# Substitutions in a minibinder against a Thermoleophilia monooxygenase

The binder covered a mixed surface of helix, strand and loop on its target, an antibiotic biosynthesis monooxygenase from Thermoleophilia. The site combined nonpolar side chains, two helical glycines and a pair of adjacent prolines with several charged and polar groups. Nothing was tested in the laboratory: all structures and outcomes were computed.

Target sequence: MAETVVVAVFNTKEGKEEALAEGLRNATEQTHKEEGCLLYALHRDVQEPTRFALIERWRSREDLDAHLQQPYITALGEIAGEILADPPQVHIMEPAPAGDAAKGALSGS

Starting binder, a helical protein of 79 residues: YSEEEIKRFREENAEEVKRRFYKKMKKKNPEMMEGLAKREGIEDEEDRIEVAGERMIDTFIGFKTMRKVVEDLIEERNQ

The predicted pose of the binder on its target:
């Protein structure tokens, strides 16, 4: 069906930055193996070291839901209370294209 | 239960699912739930329940708990 985009922002507890970085790096490596994953890109805030972001593209909403059930994702969820100051801010979105198609799209397939 | 059954039940029973989801999350991760309330500036219990359901169910932290809530409710109503 329609492509699903996710923007997720994470805020760690003070001093837990590297723990989250490690957990998200491992999740990223596994997630890139999922057929439904078109993009899963980890970012760190340049001014706030406790803030991270994922920018994701999924082939379908169903593929995103399957991703949320993967054991490496649920395992990360089980330890998140020790690492995160609050729940991730997650926005499930669809593309809203404008301007030059190449510059207005997230990275290509 | 199939993904379709979970989604349908969740949609048809949204208020109860959100209430039970919030209760489970508060027991499991009380500091995180208070963090959400503080970030969003909410004090009212009903608003906390609604926001948690809207913001957390379809995330890596909430999805498993949501499924458990739905499965439990289905089992309760089959008795």
């Amino acid at each position: 069906m329609a492509e699903t985009v996710v923007v997720a922002v994470f805020n760690t507890k003070e001093g837990k930055e590297e723990a989250l970085a490690e957990g998200l790096r491992n999740a990223t490596e596994q997630t890139h193996k999922e057929e439904g994953c078109l993009l899963y890109a980890l970012h760190r805030d340049v001014q706030e070291p406790t803030r991270f972001a994922l920018i994701e593209r999924w082939r379908s909403r169903e593929d995103l839901d399957a991703h949320l059930q993967q054991p490496y994702i649920t395992a990360l969820g089980e330890i998140a209370g020790e690492i995160l100051a609050d729940p991730p801010q997650v926005h499930i979105m669809e593309p809203a294209p404008a301007g030059d198609a190449a510059k207005g799209a997230l990275s290509g397939s | 239960y199939s993904e379709e059954e979970i989604k349908r039940f969740r949609e048809e029973n949204a208020e109860e699912v959100k209430r039970r989801f919030y209760k489970k999350m508060k027991k499991k991760n009380p500091e995180m739930m208070e963090g959400l309330a503080k970030r969003e500036g909410i004090e009212d219990e009903e608003d906390r329940i609604e926001v948690a359901g809207e913001r957390m169910i379809d995330t890596f932290i909430g999805f498993k708990t949501m499924r458990k809530v739905v499965e439990d409710l289905i089992e309760e109503r089959n008795q």

Each mutant was made from the running best, initially the starting binder, and compared with it. All substitutions were in the binder.

## M32->R and F60->I

Binder M32, in helix 2, lay against target A80, L84, D86 and P87. Binder F60, in the loop between helices 3 and 4, touched target F10, I73, L76, G77, A80 and P88. With arginine and isoleucine in their places, the mutant ranked far worse. It could not be placed reliably on the target. Added charge at a largely nonpolar contact, loss of the aromatic ring, or both may have been responsible.

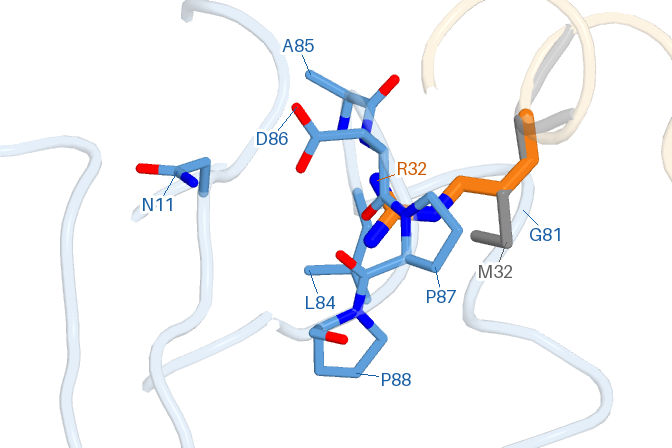
M32->R, with the mutant overlaid on the earlier pose, showing the old side chain in gray, the new in orange, and target residues including L84, D86 and P87 in blue. Each close-up shows one of several predicted models, with close polar atoms joined by dashes; the text follows the consensus of the predictions, so the two can differ.

## D58->E

Binder loop residue D58 formed a salt bridge with target R61 and sat near the like charge of target D65. Lengthening it to glutamate was predicted to be neutral, and the starting binder was retained. E58 kept the bridge and was no longer close to D65, suggesting that this repulsion had cost little.

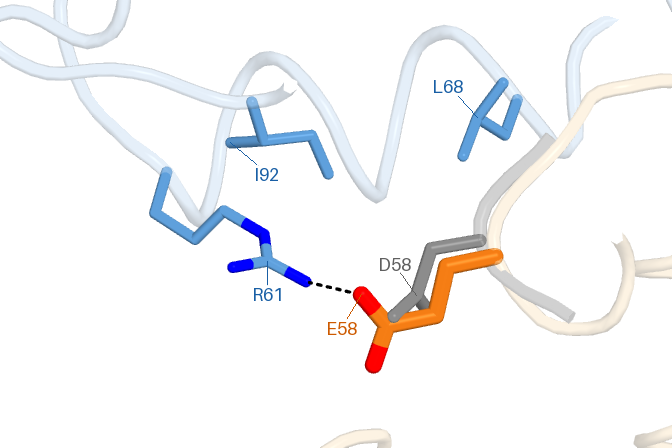
D58->E beside target R61, L68 and I92.

## T59->R

In the same binder loop, T59 rested on target strand residue V90. The arginine mutant was far inferior by the score. R59 still touched V90 and hydrogen-bonded to its backbone, while binder N29 gained hydrogen bonds to target K13 and G81. However, binder E31 lost its salt bridge to target K13, binder M32 left target A80, and binder E3 lost its hydrogen bond to target Q69. The long side chain may have shifted the wider interface.

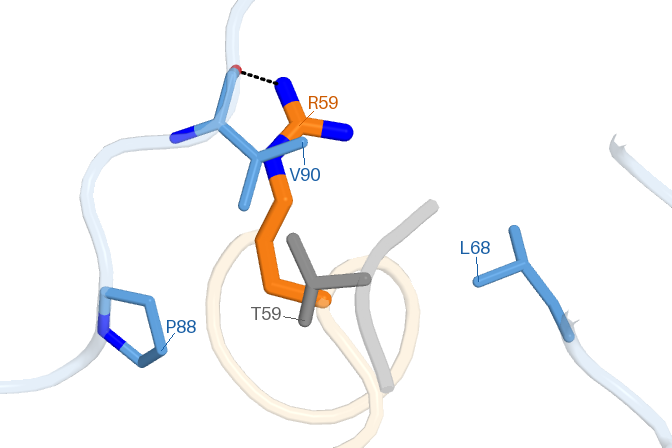
T59->R with target L68, P88 and V90.

## M32->G and L36->K

Binder M32 and L36, a turn apart on helix 2, both covered target P87. Changing them to glycine and lysine was predicted to be strongly deleterious, and no dependable binding arrangement emerged. Glycine has no side chain and tends to loosen helices, while lysine brings charge, so either could have spoiled the nonpolar cover over the proline.

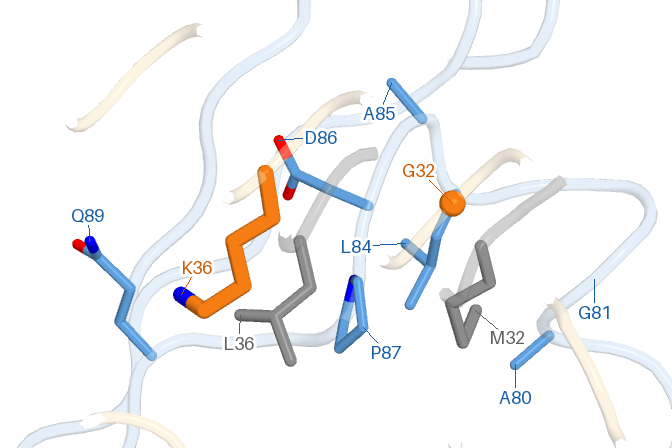
M32->G and L36->K near target A80, L84, D86 and P87.

## L36->Y

Binder L36, whose partner was target P87, was next changed alone to tyrosine. This mutant ranked worse. Y36 still met P87, and binder I61 moved from target A80 to that same proline. The larger ring may have disturbed nearby packing without reaching a new partner.

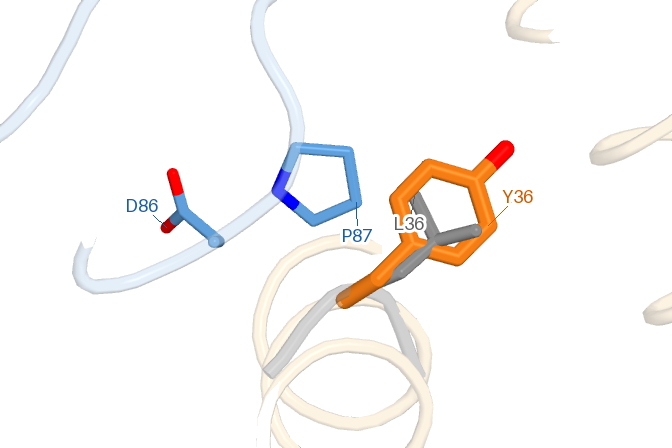
L36->Y next to target D86 and P87.

## D58->Y

Tyrosine replaced binder D58, the acid paired with target R61 and close to target D65. The mutant was superior by the score and became the running best. Y58 hydrogen-bonded to R61 and lay against target R61, L68 and I92. Binder T59 and F60 also reached target P88 and L84, respectively, although binder R67 left target Q69 and binder E3 approached the like charge of D65. Since glutamate had made no difference, the gain probably came from adding nonpolar contact while keeping a polar link to the arginine.

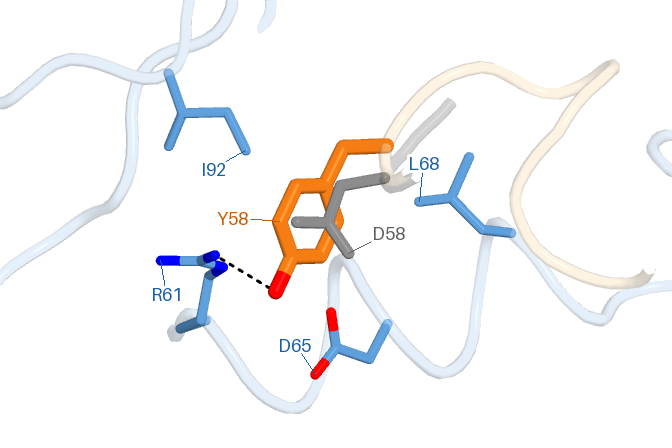
D58->Y among target R61, D65, L68 and I92.

## M32->F

With Y58 carried forward, phenylalanine replaced binder M32, which spanned target A80, L84, D86 and P87. The result ranked far worse. F32 retained L84, D86 and P87, but neither it nor binder F60 touched A80, and binder I61 picked up target G77 and P87. Hydrophobicity alone seemed insufficient here: flexible methionine may follow a contour that a rigid ring cannot.

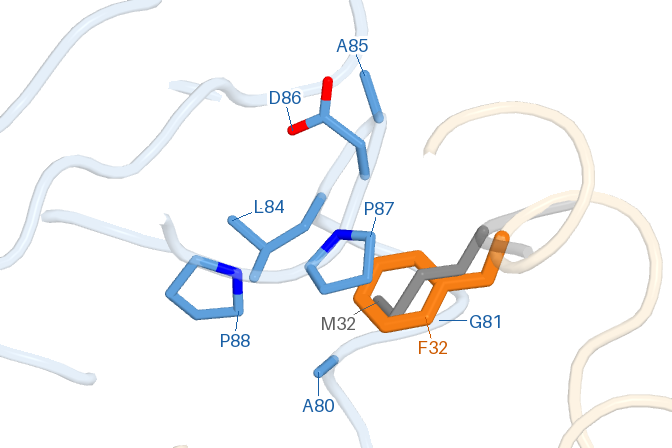
M32->F with target A80, L84, D86 and P87.

## M56->Y and Y58->E

Binder M56, in helix 3, touched target P87, while binder Y58 engaged target R61, L68 and I92. Substituting tyrosine and glutamate, respectively, gave a mutant far inferior by the score. Y56 stayed on P87, but E58 only grazed R61 and L68, and binder M32 lost target A80 and L84. Removing the ring at 58 likely explained part of the decline, though the share due to Y56 was not isolated.

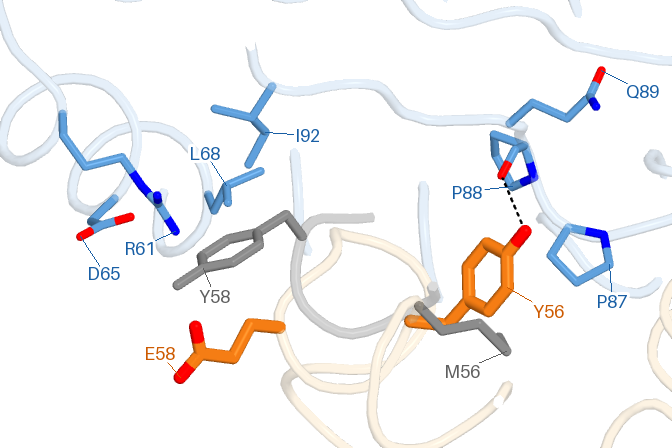
M56->Y and Y58->E with target R61, L68, P87 and I92.

## E40->T and I61->L

Binder E40, in helix 2, had no lasting target contact, and binder loop residue I61 leaned on target A80. Threonine and leucine at these positions were together predicted to be highly deleterious. L61 met target G77 and P88 instead of A80, while T40 still lacked a partner. Altered branching at 61 or an effect within helix 2 could have contributed.

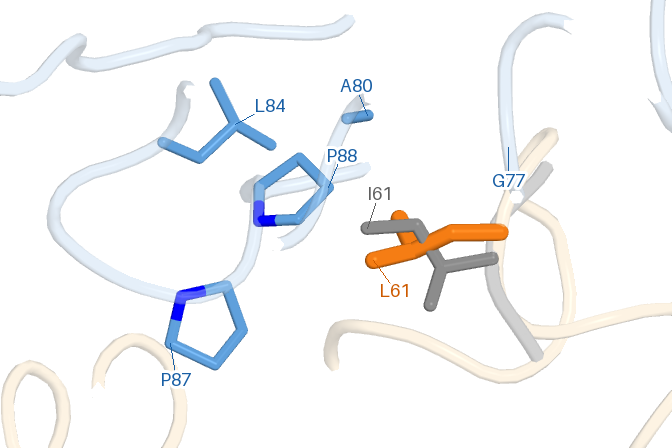
I61->L near target G77, A80 and P88.

## R39->Y and F60->H

Binder R39, in helix 2, formed a salt bridge with target D86, hydrogen-bonded to the backbone of target P87 and touched target Q89. Binder F60 sat among target F10, L76, G77, A80, L84 and P88. The mutant carrying Y39 and H60 ranked far worse, and its position on the target was uncertain. It had given up a charge pair and put a more polar ring at a nonpolar site, either of which might account for the result.

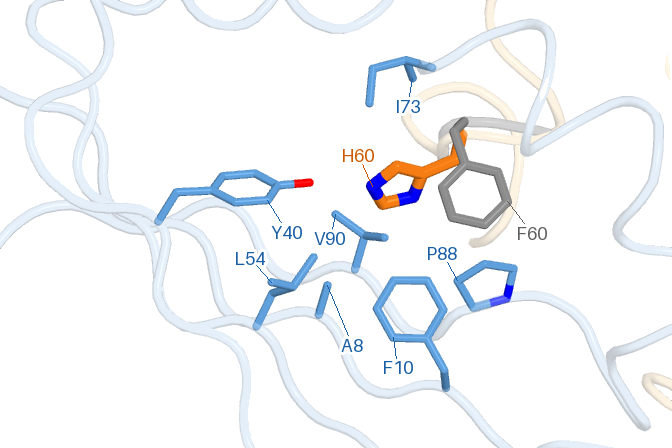
F60->H with target residues including F10, I73, P88 and V90.

## N29->F and I61->V

Binder N29, in the loop before helix 2, only brushed target G81, and binder I61 contacted target A80. Their replacement by phenylalanine and valine was predicted to be beneficial, and both joined Y58 in the running best. F29 settled against G81, whereas V61 merely skimmed target G77, A80 and P88, and binder F60 lost target L84. Glycine leaves backbone exposed for a flat ring to cover, which offered one explanation, but the smaller valine may also have eased crowding.

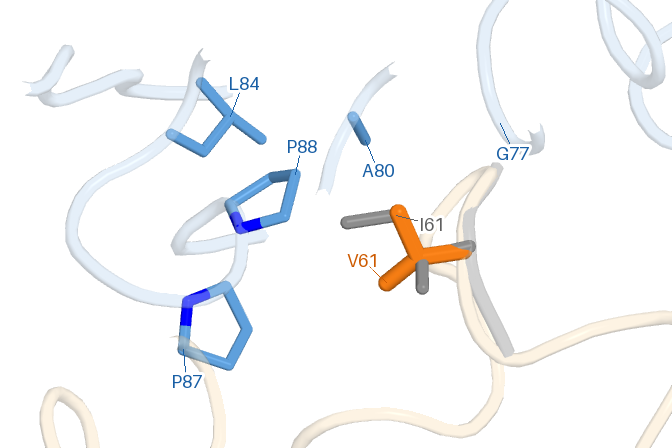
I61->V beside target G77, A80 and P88.

## T59->S and F63->Y

Binder T59 touched target P88 and V90, and binder F63, in helix 4, lay across target D65, L68 and Q69. Exchanging them for serine and tyrosine left the mutant inferior by the score. S59 no longer reached V90 and Y63 lost D65, although binder V61 closed on P88. The missing methyl group or the added hydroxyl could each have loosened the fit.

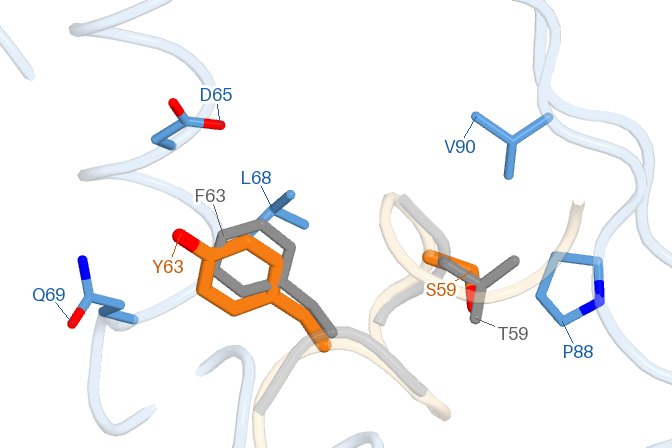
T59->S and F63->Y with target D65, L68, Q69, P88 and V90.

## E31->D

Binder E31, in helix 2, was paired with target K13. Shortened to aspartate, it gave a mutant that ranked about the same and was not carried forward. The salt bridge persisted, so either acid apparently could reach the flexible lysine.

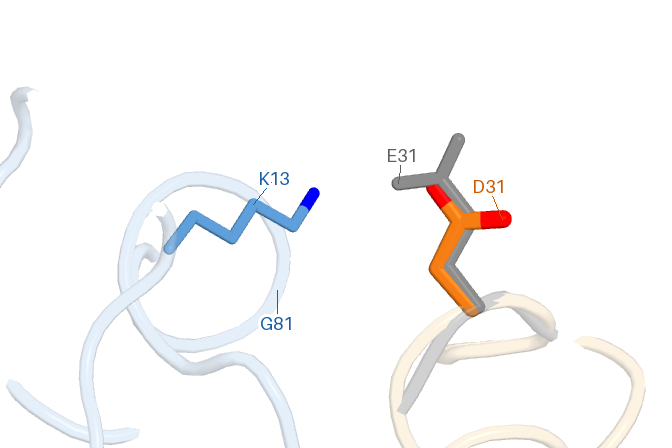
E31->D near target K13 and G81.

## K64->A and V70->S

In binder helix 4, K64 touched target T74, while V70 had no consistent partner on the target. Alanine and serine were jointly predicted to be neutral, leaving the running best unchanged. Neither new residue held a target contact, and binder V61 gained one with target P88. The contact with T74 therefore appeared dispensable.

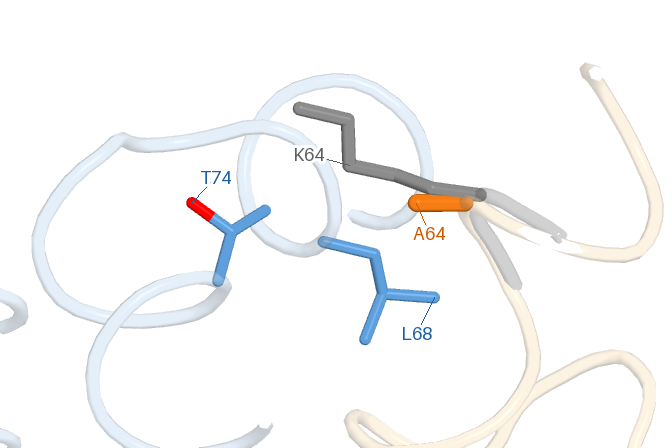
K64->A with target L68 and T74.

## E3->M and G35->A

Binder E3, in helix 1, lay against target D65 despite their like charges, and binder G35, in helix 2, scarcely reached target A85 and D86. With methionine and alanine substituted, the design ranked worse. M3 contacted target D65 and Q69, and A35 met D86, but binder Y58 lost its hydrogen bond to target R61 and its packing against target R61 and L68. That loss plausibly outweighed the local gains.

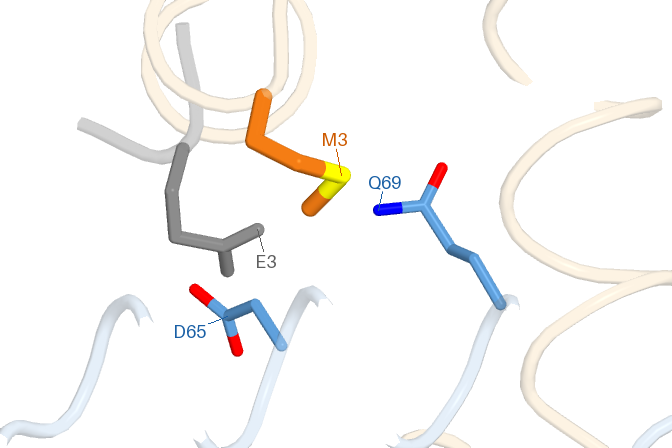
E3->M beside target D65 and Q69.

## R48->K

Binder R48, in helix 3, made no sustained contact with the target. Its lysine mutant was about equal by the score and was not kept. K48 also stayed clear of the target, consistent with a mild change that preserved charge outside the interface.

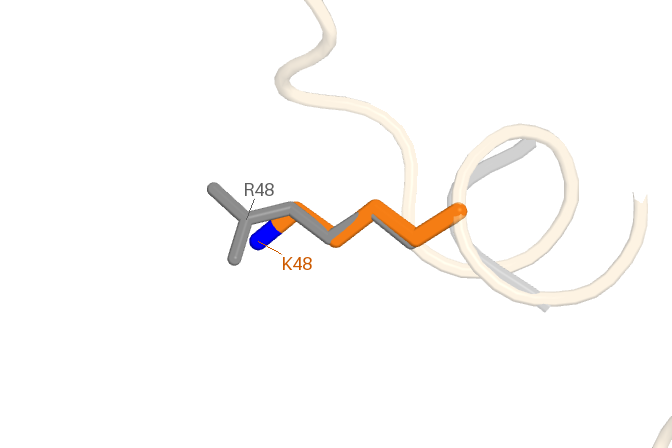
R48->K, with no target residue near enough to be drawn.

## F60->W

Tryptophan replaced binder F60, which now contacted target F10, L76, G77, A80 and P88. The substitution was predicted to be deleterious. W60 kept F10, L76 and G77 and added target I73, but gave up A80 and P88. The larger ring probably sat differently and could not bridge the target's helix and proline loop as phenylalanine had.

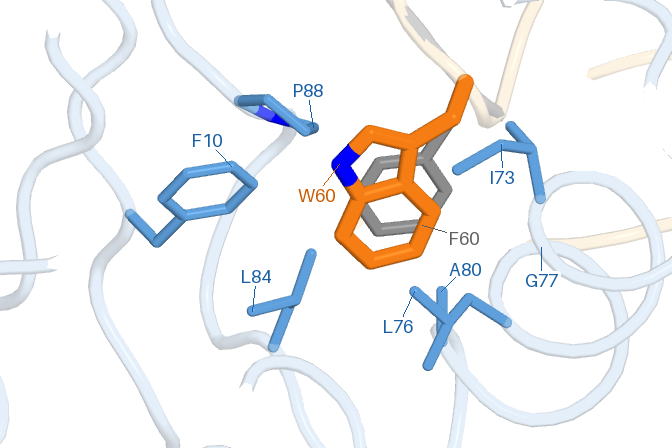
F60->W among target F10, I73, L76, G77, A80 and P88.

## F29->K and F63->M

Binder F29 covered target G81, and binder F63 covered target D65, L68 and Q69. Replacing the rings with lysine and methionine made the design far inferior by the score. K29 only grazed target G77 and G81, and M63 retained just L68. Among other shifts, binder Y58 lost L68 and binder F60 lost target A80. The loss of broad aromatic surfaces was a likely cause, though the two effects could not be separated.

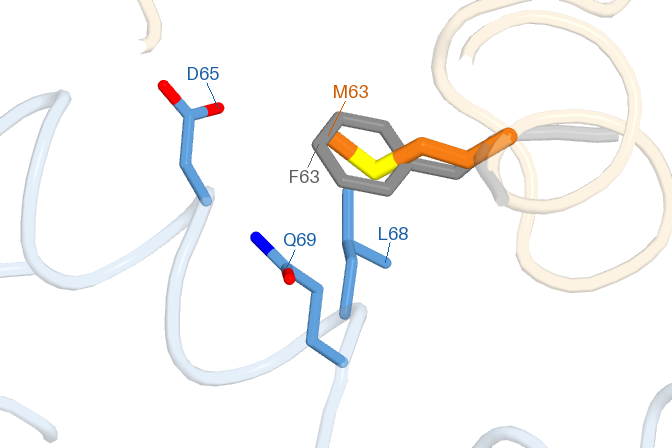
F63->M with target D65, L68 and Q69.

## F60->E

Glutamate replaced binder F60 in the nonpolar site formed by target F10, L76, G77, A80 and P88. The mutant ranked worse. E60 touched only target F10 and I73 and came near the like charge of target E56, while binder Y58 disengaged from target R61. Reduced packing and a poorly accommodated charge probably both contributed.

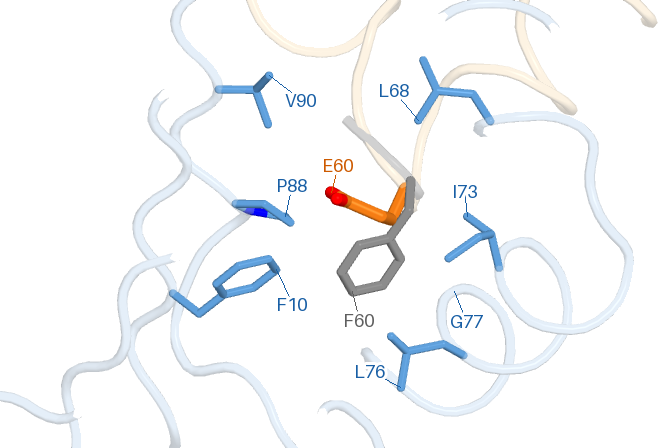
F60->E near target F10, I73, L76 and P88.

## The final design: N29->F, D58->Y and I61->V

The overall best carried these three substitutions. It ranked far better than the starting binder, and its interface was predicted with confidence.

Final sequence: YSEEEIKRFREENAEEVKRRFYKKMKKKFPEMMEGLAKREGIEDEEDRIEVAGERMIYTFVGFKTMRKVVEDLIEERNQ

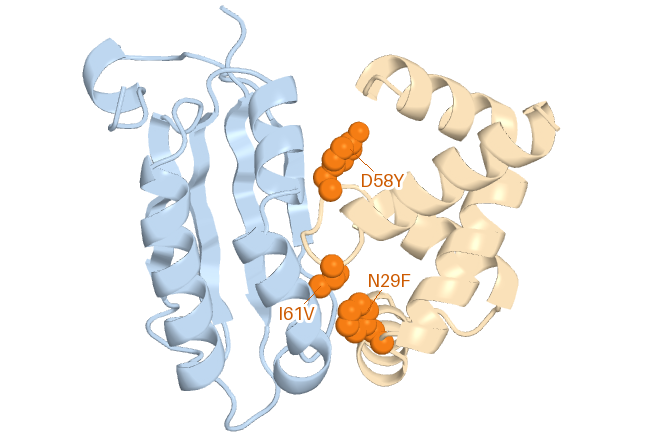
The final complex, with the target in pale blue, the binder in pale orange and the side chains that differ from the start as orange spheres.

The predictions favored closely fitted aromatic side chains in and around the binder's third and fourth helices and their connecting loop. Phenylalanine at 60 suited the site around target F10, L76 and A80 better than tryptophan or glutamate. Tyrosine at 58 outranked aspartate, apparently by combining a hydrogen bond to target R61 with packing on L68 and I92. Threonine at 59 was preferred to arginine. Support for binder F29 over target G81, binder F63 over target L68 and Q69, and the small V61 came only from paired substitutions.

Along the target's D86 and P87 loop, the favored design kept nonaromatic, nonpolar side chains at binder 32 and 36, with methionine at 56 and arginine at 39, although the latter two were never varied alone. Either acid at binder 31 served target K13, and binder positions 48, 64 and 70 tolerated the changes tried. The predictions argued against bulky rings at 32 and 36, extra size or negative charge at 60, and new contacts gained at the expense of those made by binder M32, Y58 and F60.